The target is barstar (barnase inhibitor) from Actinomycetes.

Target sequence: MIDLQVRTELGDTVARGDRGFDWTQEFIDLDRSVYPLLSGVCAYLDTVFNQRQVPMLLEELDRLPEGRVLSEASRGEIRRLCSMVSERSHCYLWFVGD

Starting minibinder sequence: SDEDWTEEEVRAAKAELTRAYRAFAAEIRELLEAGEESEDALKKRIQRFFLKHGKYRKNARVRRLGREFFRAALAIVDEHFAQ

Backbone model:
Amino acid sequence: MIDLQVRTELGDTVARGDRGFDWTQEFIDLDRSVYPLLSGVCAYLDTVFNQRQVPMLLEELDRLPEGRVLSEASRGEIRRLCSMVSERSHCYLWFVGD
Amino acid sequence: SDEDWTEEEVRAAKAELTRAYRAFAAEIRELLEAGEESEDALKKRIQRFFLKHGKYRKNARVRRLGREFFRAALAIVDEHFAQ
Repeated sequence: MIDLQVRTELGDTVARGDRGFDWTQEFIDLDRSVYPLLSGVCAYLDTVFNQRQVPMLLEELDRLPEGRVLSEASRGEIRRLCSMVSERSHCYLWFVGD
Repeated sequence: SDEDWTEEEVRAAKAELTRAYRAFAAEIRELLEAGEESEDALKKRIQRFFLKHGKYRKNARVRRLGREFFRAALAIVDEHFAQ
């Protein structure tokens, strides 16, 4: 399970996703040349995206095959948290591993 | 959350994961010497190995060992391609 959080630069959590998502074979098989940001996310490590990376991450979400890799609920949560990171300086989107 | 395993179960799981990882790491080094697979392909092999052994994430102590092995496998590949 990979959890979603928005954290400040000091590490304080200011928002969380409701559930997160599973690290599946389908997710691992993402092509790095097409999904350079998402393909770096794994259950064994934390992955952090800054405000400048948010537009790129949103473009990757839009490119995902409909109904595959990530649920619509998970995509919606990622988009919501990305919006928060876009609106506030020194906030970061965390994909928190196990 | 984390499953509670007996001391014997933890010990056996760590031994099994260590044996599997050592064989896998040797395979990665052979593939690097052969020079036939890209950095991306090798990193995907690493991810697939640890997904296949995902049951070891259910216990905190065994998961910690798996995390160290995951980092070690990435370091092998990163070091090779940093040259």

Every structure and binding change described here is a computational prediction, and none has been measured.

## Candidate 1: K44L and R48V

The starting design is the first template, the design against which a candidate is judged. Both substitutions fall in its helix 2, where K44 hydrogen-bonds to the backbone of target I28 and L30, and R48 rests on target Q25 and forms a salt bridge with target D29.

The pair is predicted to weaken binding, and the template stays. No reliable bound structure emerges. Leucine and valine side chains offer neither hydrogen bonds nor charge, which may suit this polar patch poorly.

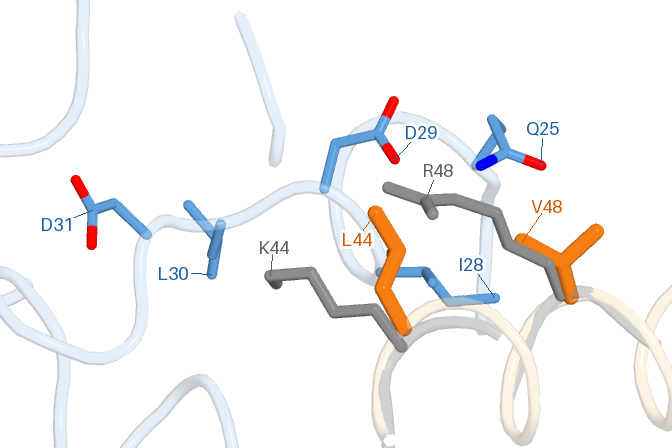
K44L and R48V near target Q25, I28, D29 and L30, with old side chains gray, new ones orange and target residues blue. Each close-up shows one of several predicted models, with close polar atoms joined by dashes; only those that persist from model to model count as bonds in the text.

## Candidate 2: K43R and Q47N

In binder helix 2, K43 only grazes target R32, while Q47 lies against target W23 and I28.

Predicted binding is stronger, and both substitutions enter the template. N47 keeps the same partners with a shorter side chain, and R43 packs on target R32 despite their like charges. The salt bridge to R32 passes from binder D40 to E39, leaving D40 near the like charge of target D31. Binder K44 gives up its hydrogen bonds to target I28 and L30 and settles against D29. The helix may sit better this way, though this candidate cannot separate the two substitutions.

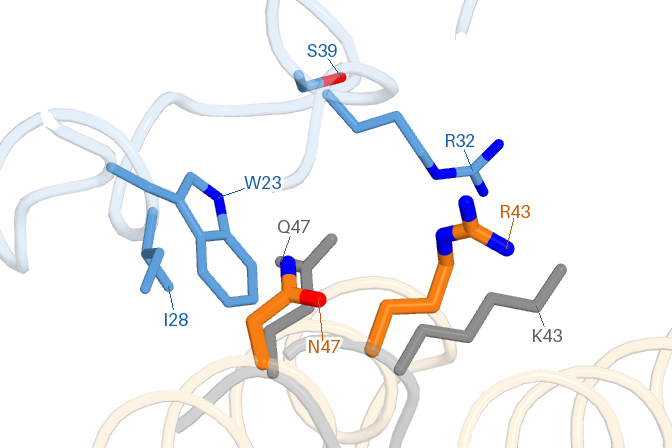
K43R and Q47N beside target W23, I28 and R32.

## Candidate 3: F70Q

F70, in binder helix 3, packs against C42, Y44 and L45 in a target loop.

This candidate scores far below the template and is dropped. Its placement on the target is uncertain. Losing the aromatic ring probably leaves this hydrophobic patch poorly covered, with nothing nearby to compensate.

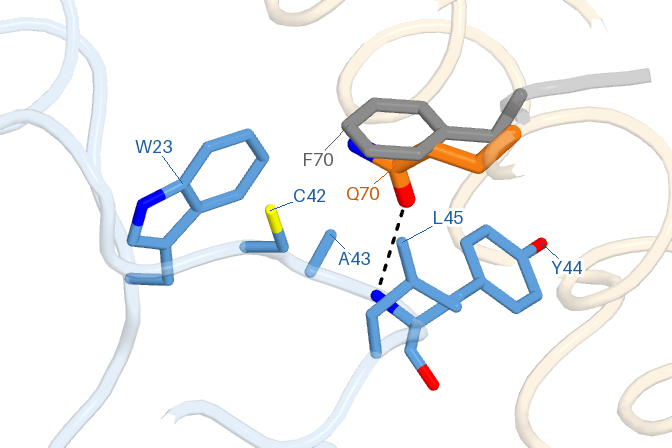
F70Q with target C42, Y44 and L45.

## Candidate 4: R57V

Binder R57, in helix 2, lies against target Y44 and D98.

Valine is predicted to destabilize the complex, so arginine stays. The model finds no dependable pose. A short, branched side chain presumably lacks the reach to cover the tyrosine, and it has no charge to complement the aspartate.

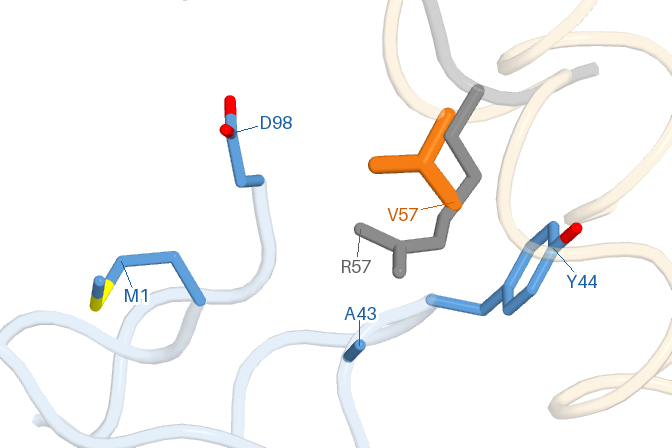
R57V near target A43, Y44 and D98.

## Candidate 5: E33A

E33 belongs to binder helix 1 and has no consistent contact with the target.

Predicted binding is essentially unchanged, and the template is retained. A33 also stays clear of the target. Binder F50 picks up a contact with target W23, without evident benefit.

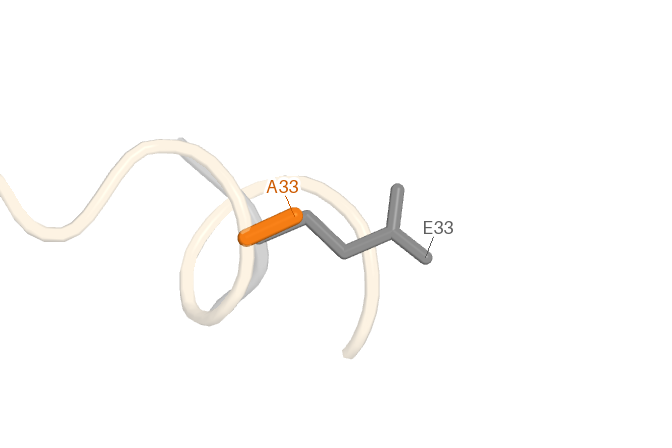
E33A, with no target residue close enough to draw.

## Candidate 6: G66M and F70Q

These positions lie a turn apart in binder helix 3. G66 hardly reaches target Y44, while F70 covers target C42, Y44 and L45.

Together the substitutions are predicted to strengthen binding, and both are carried forward. M66 packs on target Y44, as binder R63 and R67 now do. Q70 lies against target Y44 and L45 and hydrogen-bonds to the Y44 backbone.

Since F70Q alone scores far below the same template, its effect depends on position 66. Methionine plausibly replaces the lost hydrophobic cover, letting glutamine contribute a hydrogen bond, and it also favors a helix more than glycine does. G66M is not tested alone.

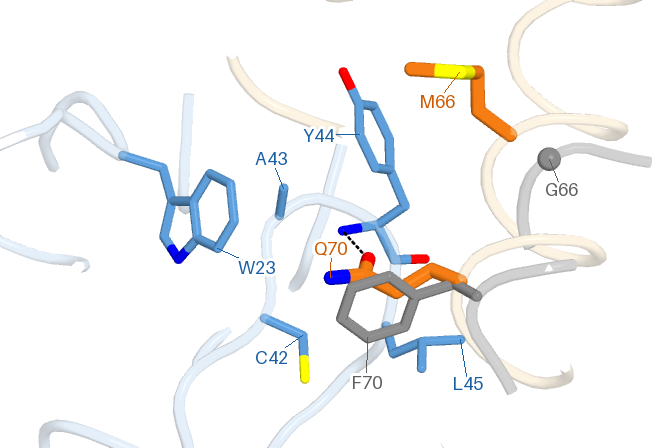
G66M and F70Q around target C42, Y44 and L45.

## Candidate 7: K44M and Q70F

Binder K44 now rests on target D29 and hydrogen-bonds to its backbone. Binder Q70 holds the backbone of target Y44 and touches L45.

Predicted binding is much weaker, and neither substitution is kept. No trustworthy pose is available to explain why. Both remove a hydrogen-bonding side chain, and phenylalanine might crowd binder M66, but either change could be responsible.

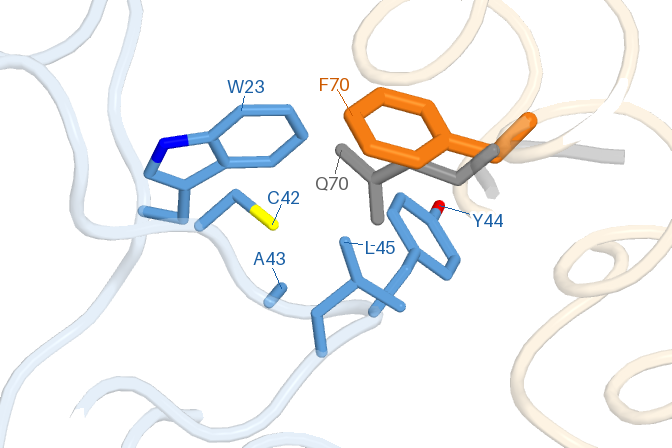
Q70F beside target C42, Y44 and L45.

## Candidate 8: N47Q and R48V

In binder helix 2, N47 sits against target W23 and I28, and R48 pairs with the charge of target D29.

The candidate scores far below the template, which stands. The binder has no well-defined position on the target. Valine cannot form the salt bridge and glutamine needs more room than asparagine, so there are two possible causes.

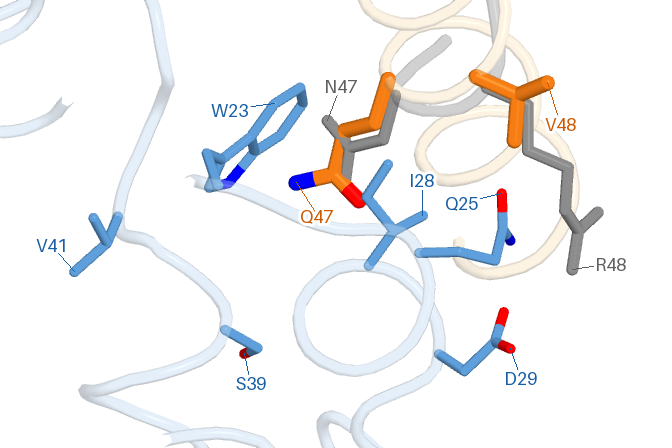
N47Q and R48V near target W23, Q25, I28 and D29.

## Candidate 9: I28L

This I28 is the binder's own, in helix 1, and makes no lasting contact with the target.

The swap is predicted to weaken binding and is discarded. L28 is also away from the interface, yet the salt bridge between binder E39 and target R32 disappears. A change in side-chain branching may alter how the binder's helices pack together, an indirect effect that the contacts cannot confirm.

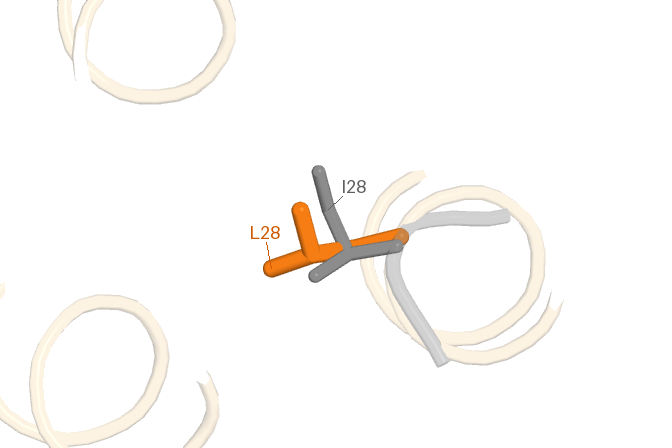
Binder I28L, with no target residue near enough to show.

## Candidate 10: R57E and R67Y

Binder R57 and R67 both lean on target Y44, and R67 also hydrogen-bonds to the backbone of target D98.

The pair is predicted to destabilize the complex severely, so both arginines remain. The bound arrangement is unresolved. Glutamate would bring negative charge toward the acidic D98, and a rigid tyrosine may be unable to reproduce arginine's backbone bond. Their shares in the loss are unknown.

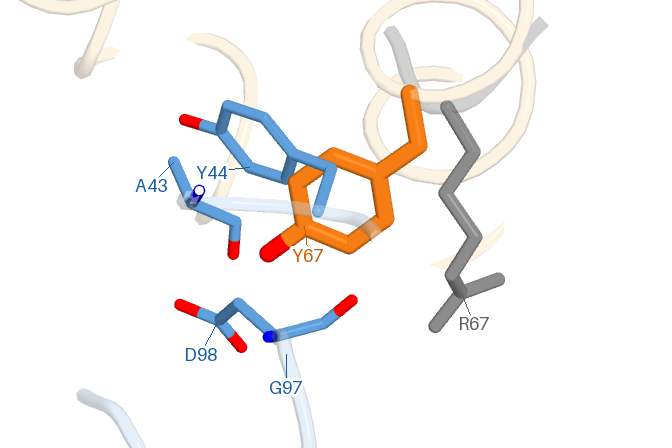
R67Y near target Y44 and D98, with the variant laid onto the earlier design's pose.

## Candidate 11: R57Q

In the current template, binder R57 packs against the aromatic side chain of target Y44.

With glutamine, predicted binding is far weaker, and the template is unchanged. Again no pose is reliable. Taken with R57V, this suggests that polarity and moderate length are insufficient. Arginine's reach, flat guanidinium group and positive charge probably suit a tyrosine that has an aspartate nearby.

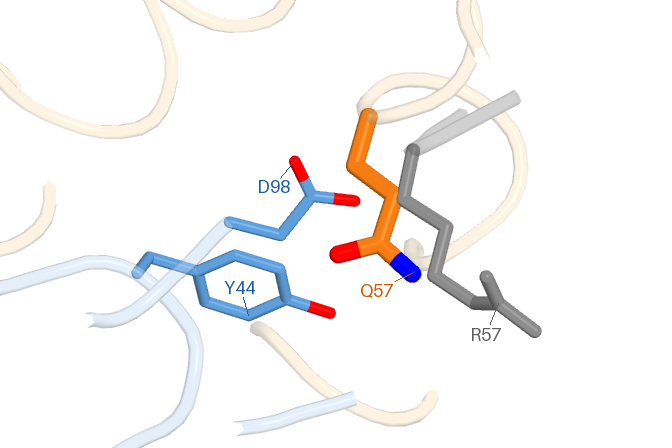
R57Q beside target Y44 and D98.

## Candidate 12: R48I and M66Y

Binder R48 forms a salt bridge with target D29, and binder M66 covers target Y44.

This combination scores far below the template and is set aside. The model cannot place it with confidence. Isoleucine puts a nonpolar group beside a carboxylate, while tyrosine may fit less readily than flexible methionine. Neither explanation is tested separately.

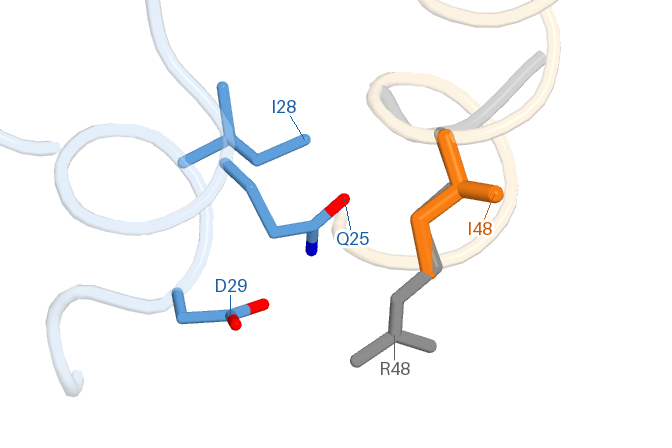
R48I near target Q25, I28 and D29, with the variant laid onto the earlier design's pose.

## Candidate 13: R22D

R22, in binder helix 1, has no regular partner on the target.

The charge reversal is predicted to strengthen binding, and D22 joins the template. It makes no steady target contact either, so the contacts do not explain the gain. An effect on the binder's own fold or charge balance is possible.

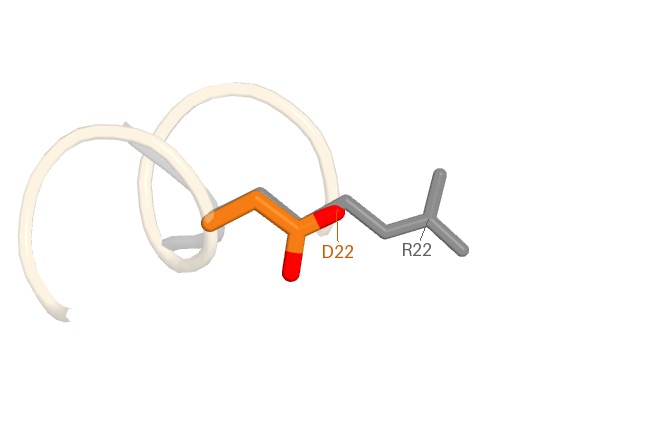
R22D, with no target residue within drawing range.

## Candidate 14: N47Q

Binder N47 packs against target W23 and I28, and this time its substitution comes alone.

Predicted binding is much weaker, so asparagine stays. Q47 touches the same residues, and binder K44 even gains a hydrogen bond to the backbone of target L30. The contacts therefore give no clear reason, although the extra methylene may keep helix 2 from seating as well. The result suggests that Q47N contributes to the gain in candidate 2, and that N47Q could account for the loss in candidate 8.

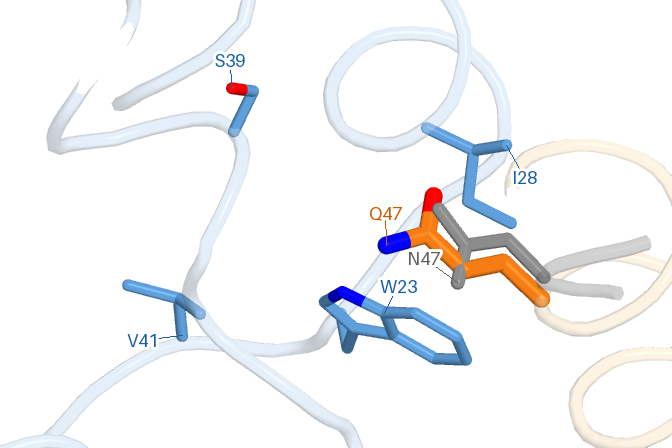
N47Q beside target W23 and I28.

## Candidate 15: G54E

G54 lies within binder helix 2 and only brushes target Y44.

Glutamate is predicted to stabilize the complex and is adopted into the template. E54 likewise makes only marginal contact with Y44. The benefit may instead come from replacing a flexible glycine with a helix-favoring residue, steadying the stretch that carries binder F50, L51 and R57.

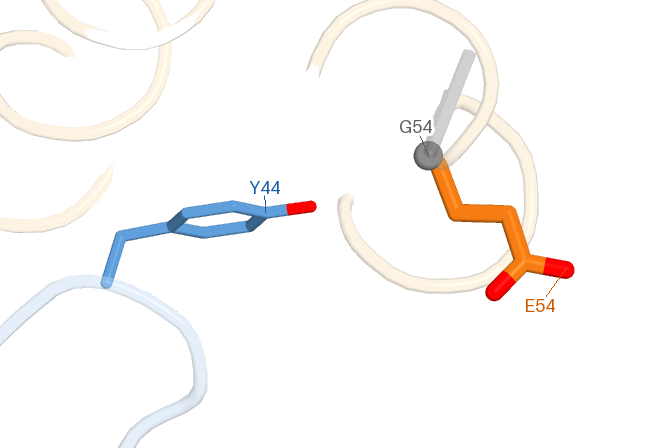
G54E near target Y44.

## Candidate 16: F50L and R67G

Binder F50 spans target W23 and Y44. Binder R67 packs on target Y44 and hydrogen-bonds to the backbones of Y44 and D98.

The two are predicted to weaken binding sharply, and neither is retained. No convincing pose results. Leucine offers less surface to the aromatic residues, while glycine removes the side chain's hydrogen bonds and may loosen helix 3. Either or both could matter.

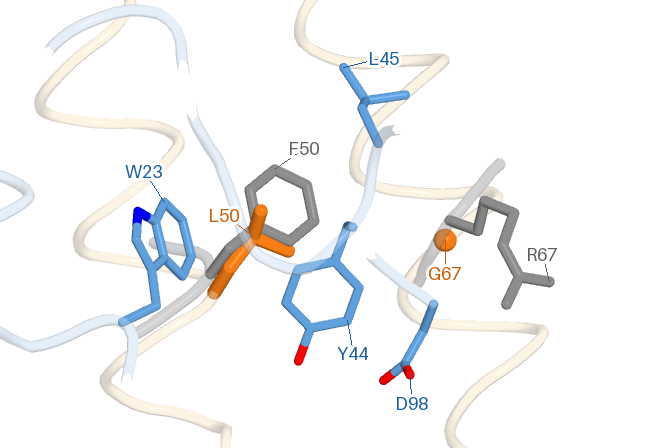
F50L and R67G near target W23, Y44 and D98.

## Candidate 17: R63N

R63, in binder helix 3, lies against target Y44 and D98 and forms a salt bridge with the latter.

Asparagine scores far below the template, so R63 stays. The pose is uncertain, but a short, neutral side chain would lose the charge pairing and probably the reach to the tyrosine.

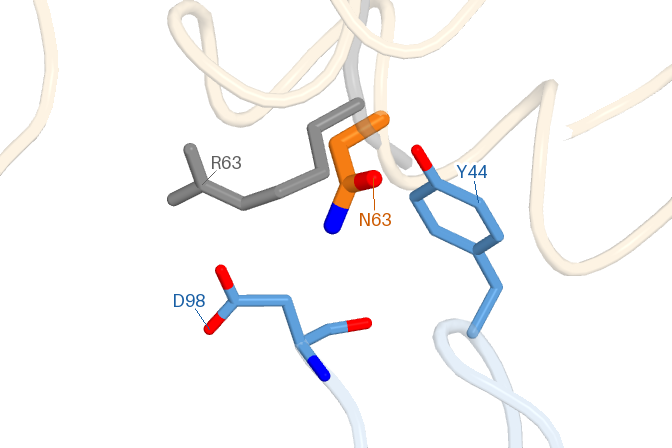
R63N beside target Y44 and D98.

## Candidate 18: R48Q and L74I

Binder R48 pairs with target D29, and L74, in binder helix 3, skims target C42 and L45.

Predicted binding stays about level, and the template is kept. Q48 trades the salt bridge for a hydrogen bond to target Q25, while I74 remains peripheral. The salt bridge thus appears replaceable by another polar contact, at least alongside L74I.

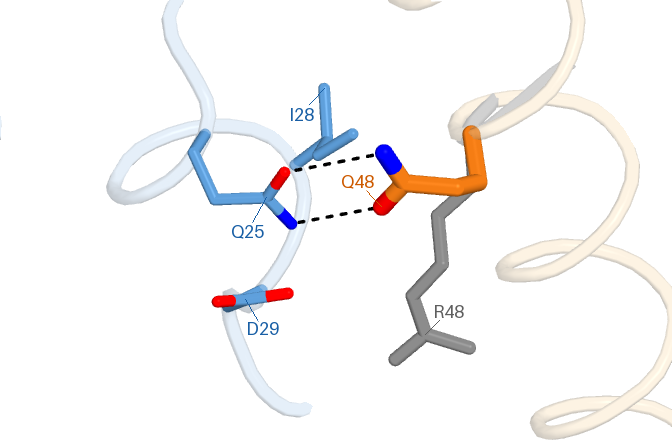
R48Q near target Q25, I28 and D29.

## The final design

The best design is candidate 15, which carries R22D, K43R, Q47N, G54E, G66M and F70Q. Its predicted binding is far stronger than the starting design's, and its interface is modelled with confidence.

Final sequence: SDEDWTEEEVRAAKAELTRAYDAFAAEIRELLEAGEESEDALRKRINRFFLKHEKYRKNARVRRLMREFQRAALAIVDEHFAQ

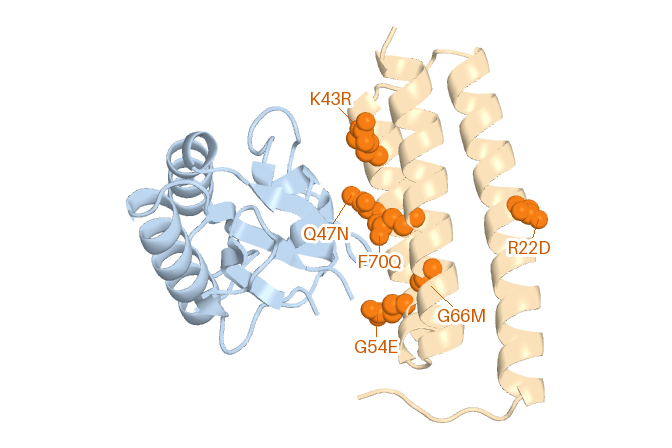
The final complex, with the target pale blue, the binder pale orange and side chains that differ from the start shown as orange spheres.

## What this target wants from a binder

The predictions favor surrounding target Y44 with long side chains. Binder R57, R63 and R67 all lie against it and also engage target D98, through salt bridges or a backbone hydrogen bond. Binder M66 adds hydrophobic cover, while Q70 bonds to the Y44 backbone and, with R71, contacts target L45. Shorter, neutral replacements at 57 and 63 are disfavored, as is Q70 while position 66 remains glycine.

Around target W23, Q25 and I28, the favored design presents binder F50, L51 and a compact N47, where even glutamine carries a large predicted cost. Near target D29, polar side chains at binder 44 and 48 look preferable: lysine at 44, and arginine or perhaps glutamine at 48. Every candidate with a hydrophobic replacement there scores lower, though each carries a second substitution. Binder E39 supplies a negative partner for target R32.

Beyond the main contacts, the predictions favor E54 over glycine, D22 over arginine, and keeping the binder's own I28. These preferences may act through the fold that holds the interface in place.